# Fitting a nanobody to a RelE/ParE family toxin

The surface this nanobody covers is a patch of beta strands and an adjoining helical region, where aromatic and leucine side chains lie among charged and polar ones. It belongs to a RelE/ParE family toxin from a type II toxin-antitoxin system.

Target sequence: MIEIYFSQKAARQIKKLNKEAQKQIKKWKEEMQSLESPNQKGKALKGNLKGLWRYRINDYRLICLNDDKKLTILCLEVGHRKEIYKP

Starting nanobody: EVQLVESGGGLVQAGGSLRLSCAASGFTFSEVVMTWYRQAPGKEREWVAAITRSGTTFYADSVKGRFTISRDNSKNTVYLQMNSLKPEDTAVYYCNVMSPLGDWFAPDYWGQGTQVTVSS

Predicted structure:
Amino acid sequence: MIEIYFSQKAARQIKKLNKEAQKQIKKWKEEMQSLESPNQKGKALKGNLKGLWRYRINDYRLICLNDDKKLTILCLEVGHRKEIYKP
Amino acid sequence: EVQLVESGGGLVQAGGSLRLSCAASGFTFSEVVMTWYRQAPGKEREWVAAITRSGTTFYADSVKGRFTISRDNSKNTVYLQMNSLKPEDTAVYYCNVMSPLGDWFAPDYWGQGTQVTVSS
């Protein structure tokens, strides 16, 4: 199973979201854990964010590290698409 | 209660090395991902490195090849070996934890950090 961890910053960001958004993130986590690879969803970032991976949940974005051989996702930040994606 | 105590910082010339330690308590150390962050004056705290329960490592591009994160679960300690230090590595260094969502939500746990100063 894919292991998914959240930084304290990401956890705090999720806690500030409304209950529906928190429910959508929990659902995303469960869906991701059933996949064969963390790379089946999301998109690799480029430029000054090279090495990071972005997952999309409605208007929210998760900025993560992942390892498709060790089946791991480390979520560093979570936020609204206009707030979190600023180069 | 969670405690994180960073140590090992100091003043070093560019090109030098330091080894940081972080002693952790108040949680099951072997079940978490451990991380290092740093904060330079006037800047936001930035992620530096992470090490998973199984020993898989991740590094920010700015430190790849120079820094090595490691952990010793028998001592509840995470380490950061910093080689080829540059003046831009000057910062207060902090360790932190990553955990699954759920009952792990708690107030932010940050130690006082350890100052690393790299002179040219």

All structures and binding outcomes here are computed, and none is measured. A script chooses the mutations and applies each set to the running best. Residues are numbered sequentially along each chain, without an antibody numbering scheme.

## 1. P100->E and Y109->F

Modeling suggests that with P100->E and Y109->F, both in CDR3, the binder keeps about the same affinity. E100 rests against target Y5 as the proline does, while position 109 trades a backbone hydrogen bond to target Q8 for packing against it. Binder L101 also reaches target K26 and K29, with no net benefit. The starting design stays the running best.

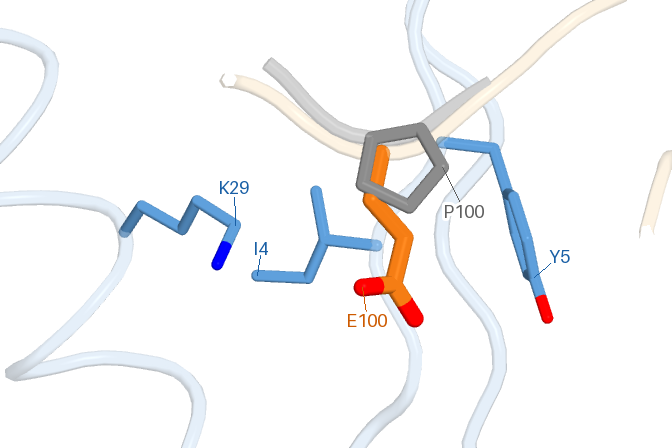
P100->E, with the old side chain gray, the new one orange, and target I4, Y5 and K29 blue. Dashes in these pictures mark polar contacts in a single prediction; the description keeps to bonds found in a majority of the models.

## 2. R53->H and S99->I

Next come R53->H in CDR2 and S99->I in CDR3, and predicted affinity is roughly maintained. H53 gives up the arginine's salt bridge to target E3 but hydrogen-bonds to both E3 and Y5. Position 99 bonds to target F6 backbone to backbone, which probably explains why it tolerates such a different side chain. Neither mutation is kept.

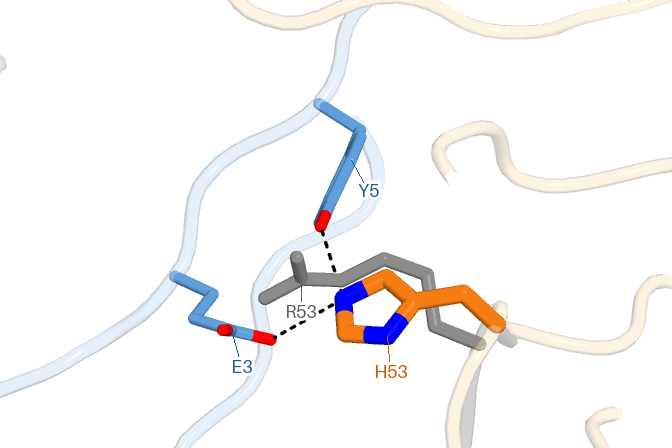
R53->H beside target E3 and Y5.

## 3. S99->D and P100->K

For S99->D and P100->K, the predicted consequence is a gain in binding. D99 preserves the backbone bond to target F6. K100 still lies against target Y5, and its positive tip adds a salt bridge to E3, while binder L101 picks up target A11.

The charge pair is a plausible cause, since glutamate at 100 brings no gain in variant 1, though neither is tested alone. This variant becomes the running best.

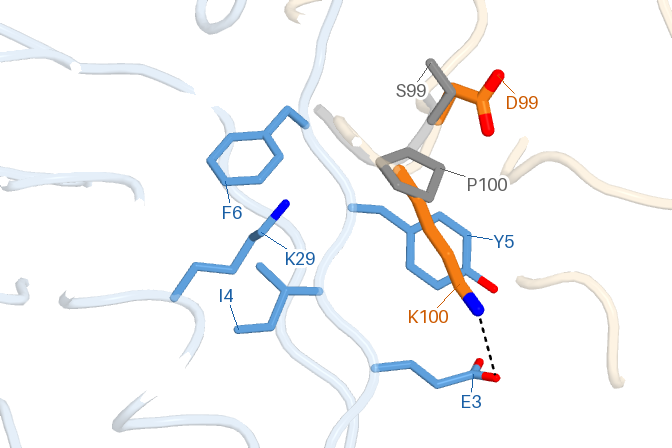
P100->K and S99->D with target E3, Y5 and F6.

## 4. L101->W and D108->Q

The computed effect of L101->W and D108->Q on binding is favorable. In CDR3, L101 touches target F6 and A11 and makes a backbone hydrogen bond to K29. W101 instead spreads over F6, Q8 and A11 and hydrogen-bonds to the F6 backbone. Q108 settles against target R12, which D108 only grazes in the preceding model, while binder K100 stops packing against E3.

The broad indole ring may bury more surface, but its contribution is not isolated. Both mutations carry forward.

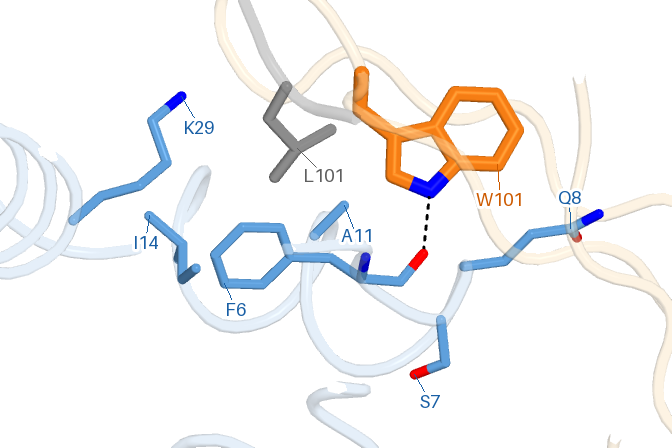
L101->W among target F6, Q8, A11, I14 and K29.

## 5. A50->P and F58->L

A50->P and F58->L, both in CDR2, are expected to leave the nanobody binding far less tightly. F58 spans target L65, N66, D67 and L74, whereas leucine reaches only L65 and L74. P50 makes fuller contact with L74 than alanine does, but the pose shifts, separating binder M98 from target C75 and loosening W101 from F6.

Losing a flat ring over the strands could be responsible, as could proline's constraint on the backbone. Variant 4 remains the running best.

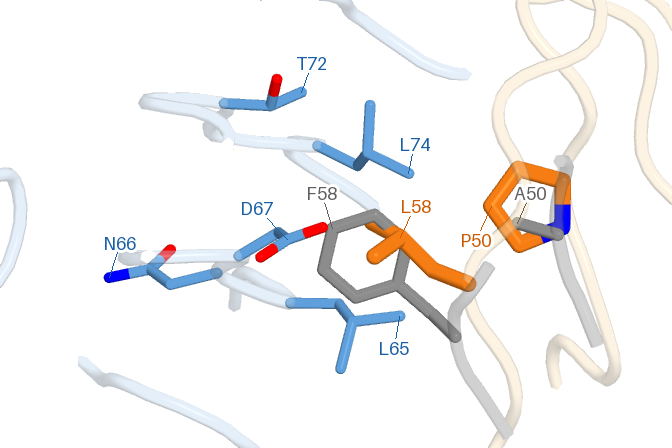
F58->L and A50->P against target L65, N66, D67 and L74.

## 6. F58->P, V97->I and M98->I

Modeling suggests a large loss of affinity upon F58->P, V97->I and M98->I. In the running best, V97 only brushes the target, but M98 lies across Y5, F6, S7, L74, C75 and L76. The variant cannot be placed reliably, so its contacts are unknown. Branched isoleucine may fit poorly where flexible methionine sits, and proline removes the ring at 58. All three mutations are dropped.

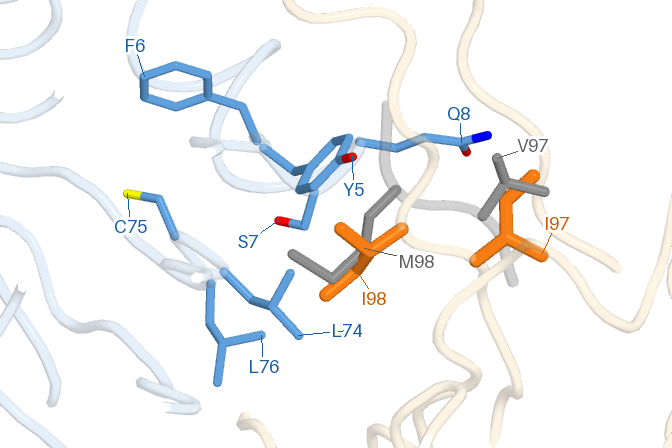
M98->I and V97->I with target Y5 to Q8 and L74 to L76.

## 7. V33->L and A106->Y

With V33->L in CDR1 and A106->Y in CDR3, predicted affinity worsens sharply. V33 sits against target Y5 and L74, and A106 skims Q8, A11 and R12. Both replacements are larger, so crowding is a reasonable guess, but there is no trustworthy pose to check it against. The running best is unchanged.

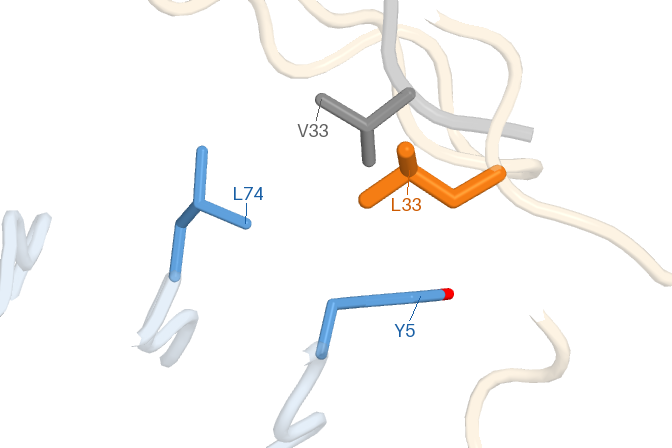
V33->L next to target Y5 and L74.

## 8. W104->P and P107->D

The CDR3 mutations W104->P and P107->D bring a large predicted loss in binding. W104 covers target F6 and the helical residues A11, I14, K15, Q22 and I25, while proline holds no lasting contact. Position 107 stays peripheral. Binder Q108 gains target Q8, and M98 loses C75.

Uncovering that partly hydrophobic patch is the likeliest cost, although moving a proline could also reshape the loop. The variant is set aside.

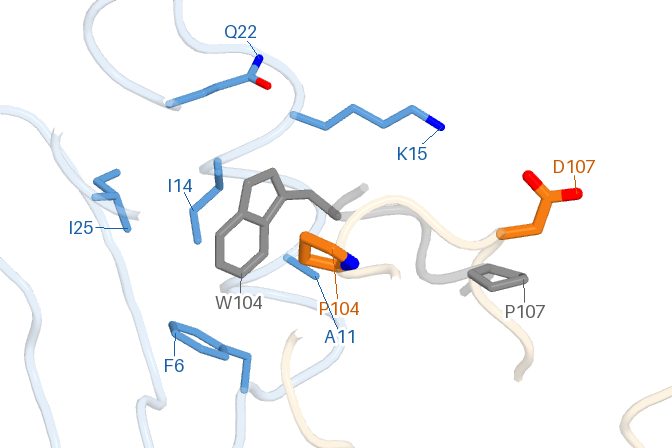
W104->P and P107->D with target F6, A11, I14, K15, Q22 and I25.

## 9. F58->G and A106->G

The modeled effect of F58->G and A106->G is strongly detrimental. Glycine leaves no side chain to cover target L65, N66, D67 and L74, and no dependable pose emerges. A106 has little contact to lose, which casts suspicion on position 58, though either glycine could loosen the backbone. Neither is retained.

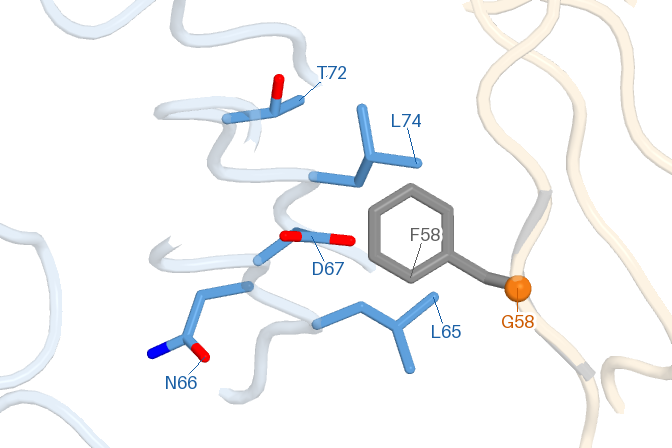
F58->G laid onto the earlier design's pose, near target L65, N66, D67 and L74.

## 10. A50->R and W101->E

A50->R and W101->E are predicted to leave the binder holding on far less tightly. The first puts a long, charged side chain where alanine just reaches target L74. The second replaces the ring lying on target F6, Q8 and A11 with a carboxylate. Charges are costly to bury against nonpolar surface, but without a reliable pose that explanation is an inference. Variant 4 stays in place.

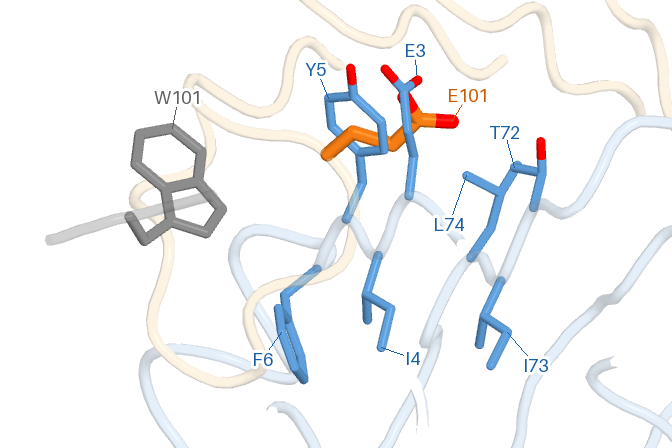
W101->E laid onto the earlier design's pose, with target E3 to F6 and T72 to L74.

## 11. N96->D and D103->E

Modeling suggests that the binder loses affinity upon N96->D and D103->E in CDR3. D96 keeps the hydrogen bond to target Q8, adding packing and a bond to its backbone. E103, however, loses the backbone hydrogen bond that D103 makes to target K15. Binder T56 also switches from target K70 to D67.

The lost K15 link or the new charge at 96 may outweigh the added contacts. The pair is discarded.

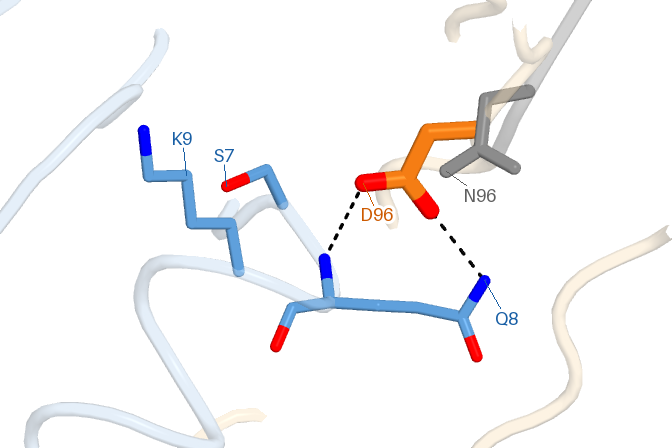
N96->D beside target S7, Q8 and K9.

## 12. F58->Y and M98->A

For F58->Y and M98->A, computed affinity falls steeply. Y58 keeps target L65 and N66 and hydrogen-bonds to the N66 backbone, but loses D67 and L74. A98 scarcely reaches the strands that methionine covers, and binder T56 again moves from K70 to D67.

A gap at 98 probably hurts, although the tyrosine may share the blame. The running best does not change.

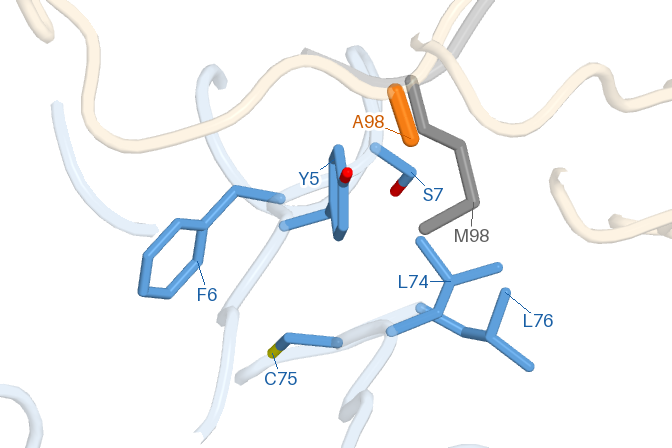
M98->A facing target Y5 to S7 and L74 to L76.

## 13. E31->L, V33->I and A106->S

The predicted consequence of E31->L, V33->I and A106->S is a large loss in binding. In CDR1, position 31 still grazes target Y5, and I33 meets Y5 and L74 as valine does. S106 loses alanine's faint contacts, and binder T56 leaves target K70.

These small differences do not explain so large a drop. Variant 7 also enlarges both 33 and 106, hinting that at least one needs to stay small. Nothing carries forward.

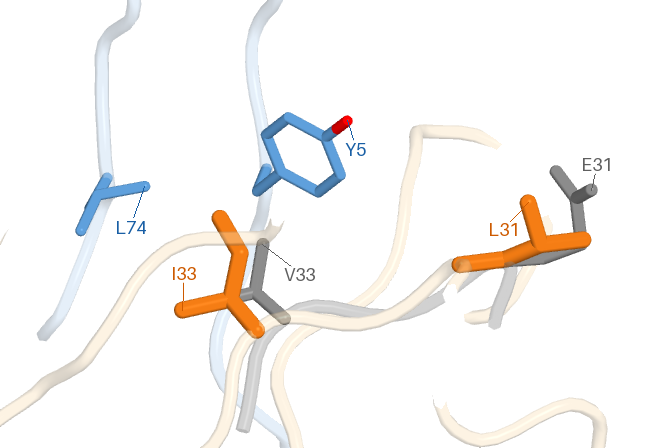
V33->I and E31->L with target Y5 and L74.

## 14. P107->D and Q108->D

The effect of P107->D and Q108->D on predicted binding is detrimental. D108 turns simple packing against target R12 into a salt bridge, while D107 stays at the fringe of Q8. Binder M98 loses target C75, as it does in variant 8, which also contains P107->D. The rigid proline may therefore help shape CDR3 despite making little contact. Variant 4 is still the running best.

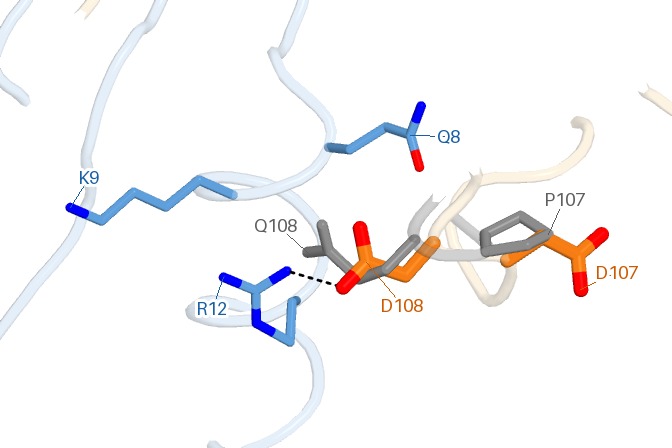
Q108->D and P107->D near target Q8, K9 and R12.

## 15. E31->R, D99->S and Q108->D

Modeling suggests that the binder gains affinity upon E31->R, D99->S and Q108->D. The last two restore starting residues: S99 keeps the backbone bond to target F6, and D108 forms a salt bridge with R12 while leaning on Q8. R31, like the glutamate, hardly meets target Y5. Binder R53 now packs against Y5, and V97 against Q8.

No single mutation can take the credit, but the result points to P107->D as the likelier problem in variant 14. This becomes the running best.

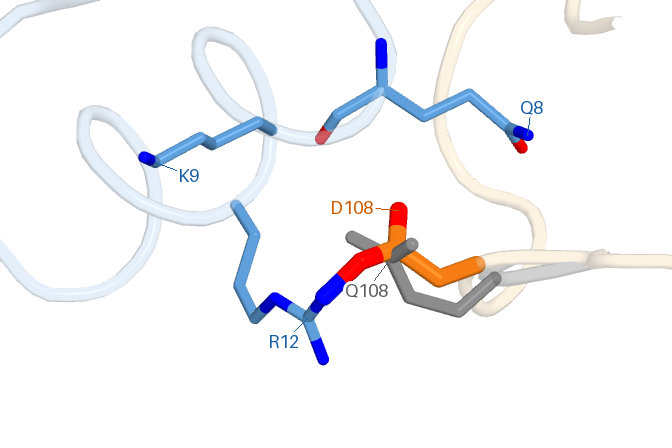
Q108->D with target Q8, K9 and R12.

## 16. R53->K and W101->L

With R53->K and W101->L, predicted affinity worsens. In the current running best, W101 lies against target F6, I14, I25, K26 and K29, and leucine retains only F6 and K29. K53 swaps packing against target Y5 for a hydrogen bond to it and a salt bridge to E3. Elsewhere, binder F58 loses T72, W104 loses I14, and N96 loses its bond to Q8.

The new polar contacts apparently cannot make up for the lost packing. Neither mutation is kept.

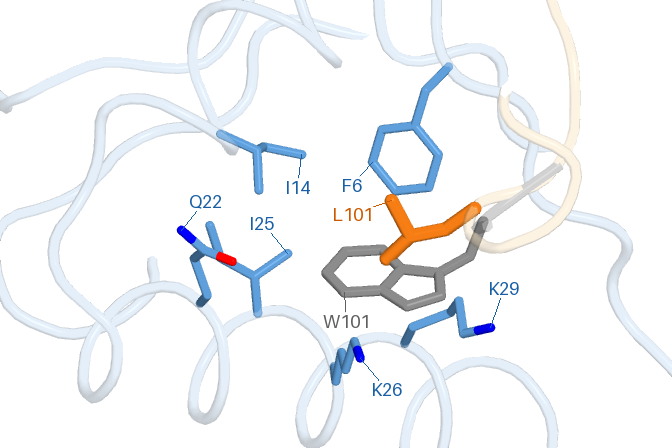
W101->L among target F6, I14, I25, K26 and K29.

## 17. R31->E and K100->P

The reversions R31->E and K100->P produce a computed loss in binding. P100 still rests on target Y5 but cannot form the lysine's salt bridge to E3, and position 31 remains marginal. This agrees with variant 3 on the likely value of K100, although reversing the charge at 31 could matter at longer range. Variant 15 stays the running best.

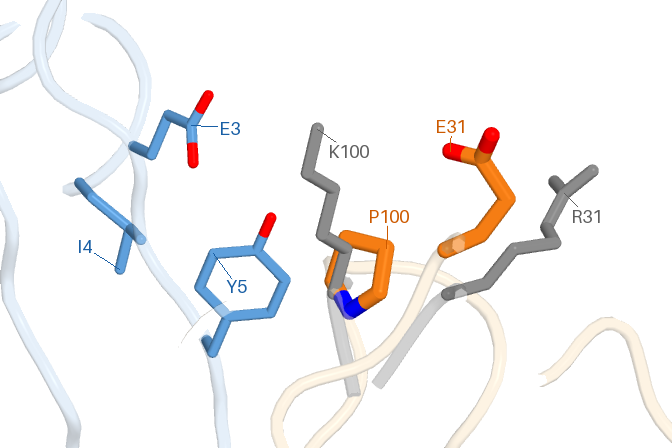
K100->P and R31->E beside target E3, I4 and Y5.

## 18. W101->N and D108->E

The predicted effect of W101->N and D108->E is unfavorable. N101 offers a hydrogen bond to target K29 in place of tryptophan's broad packing, while E108 preserves both the Q8 contact and the R12 salt bridge. Binder N96 adds packing against Q8, but F58 loses target T72 and W104 loses K15. As in variant 16, the missing indole is the likelier cause, and the variant is dropped.

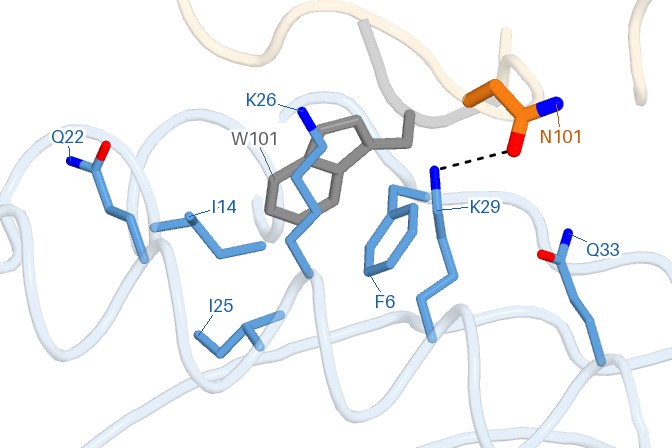
W101->N with target F6, I14, I25, K26 and K29.

## What this target wants

The overall best is variant 15, which is predicted to bind far better than the start. Its net mutations are E31->R, P100->K and L101->W.

Final sequence: EVQLVESGGGLVQAGGSLRLSCAASGFTFSRVVMTWYRQAPGKEREWVAAITRSGTTFYADSVKGRFTISRDNSKNTVYLQMNSLKPEDTAVYYCNVMSKWGDWFAPDYWGQGTQVTVSS

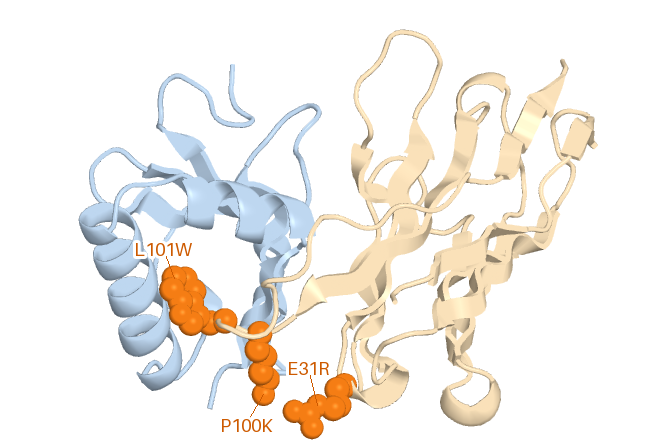
The final complex, with the target pale blue, the binder pale orange, and side chains that differ from the start as orange spheres.

The predictions favor close hydrophobic cover of the target's strands around Y5, L65, L74 and L76. The binder supplies it with phenylalanine at 58, methionine at 98, a compact valine at 33 and framework W47. They also favor large aromatics at 101 and 104, where tryptophans together cover target F6 and the helical surface around I14 and I25.

Around this core, the models favor complementary charges: lysine at 100 for target E3 and aspartate at 108 for R12. Binder N96 hydrogen-bonds to Q8. Position 99 pairs with F6 through its backbone and keeps that bond as serine, isoleucine or aspartate.

The predictions argue against shrinking 58, 98, 101 or 104, enlarging 33 and 106 together, putting proline or arginine at 50, and replacing P107 with aspartate. Each warning comes from combined mutations, so individual blame is uncertain. Across these variants, an added hydrogen bond or salt bridge does not rescue predicted binding when broad hydrophobic packing is lost.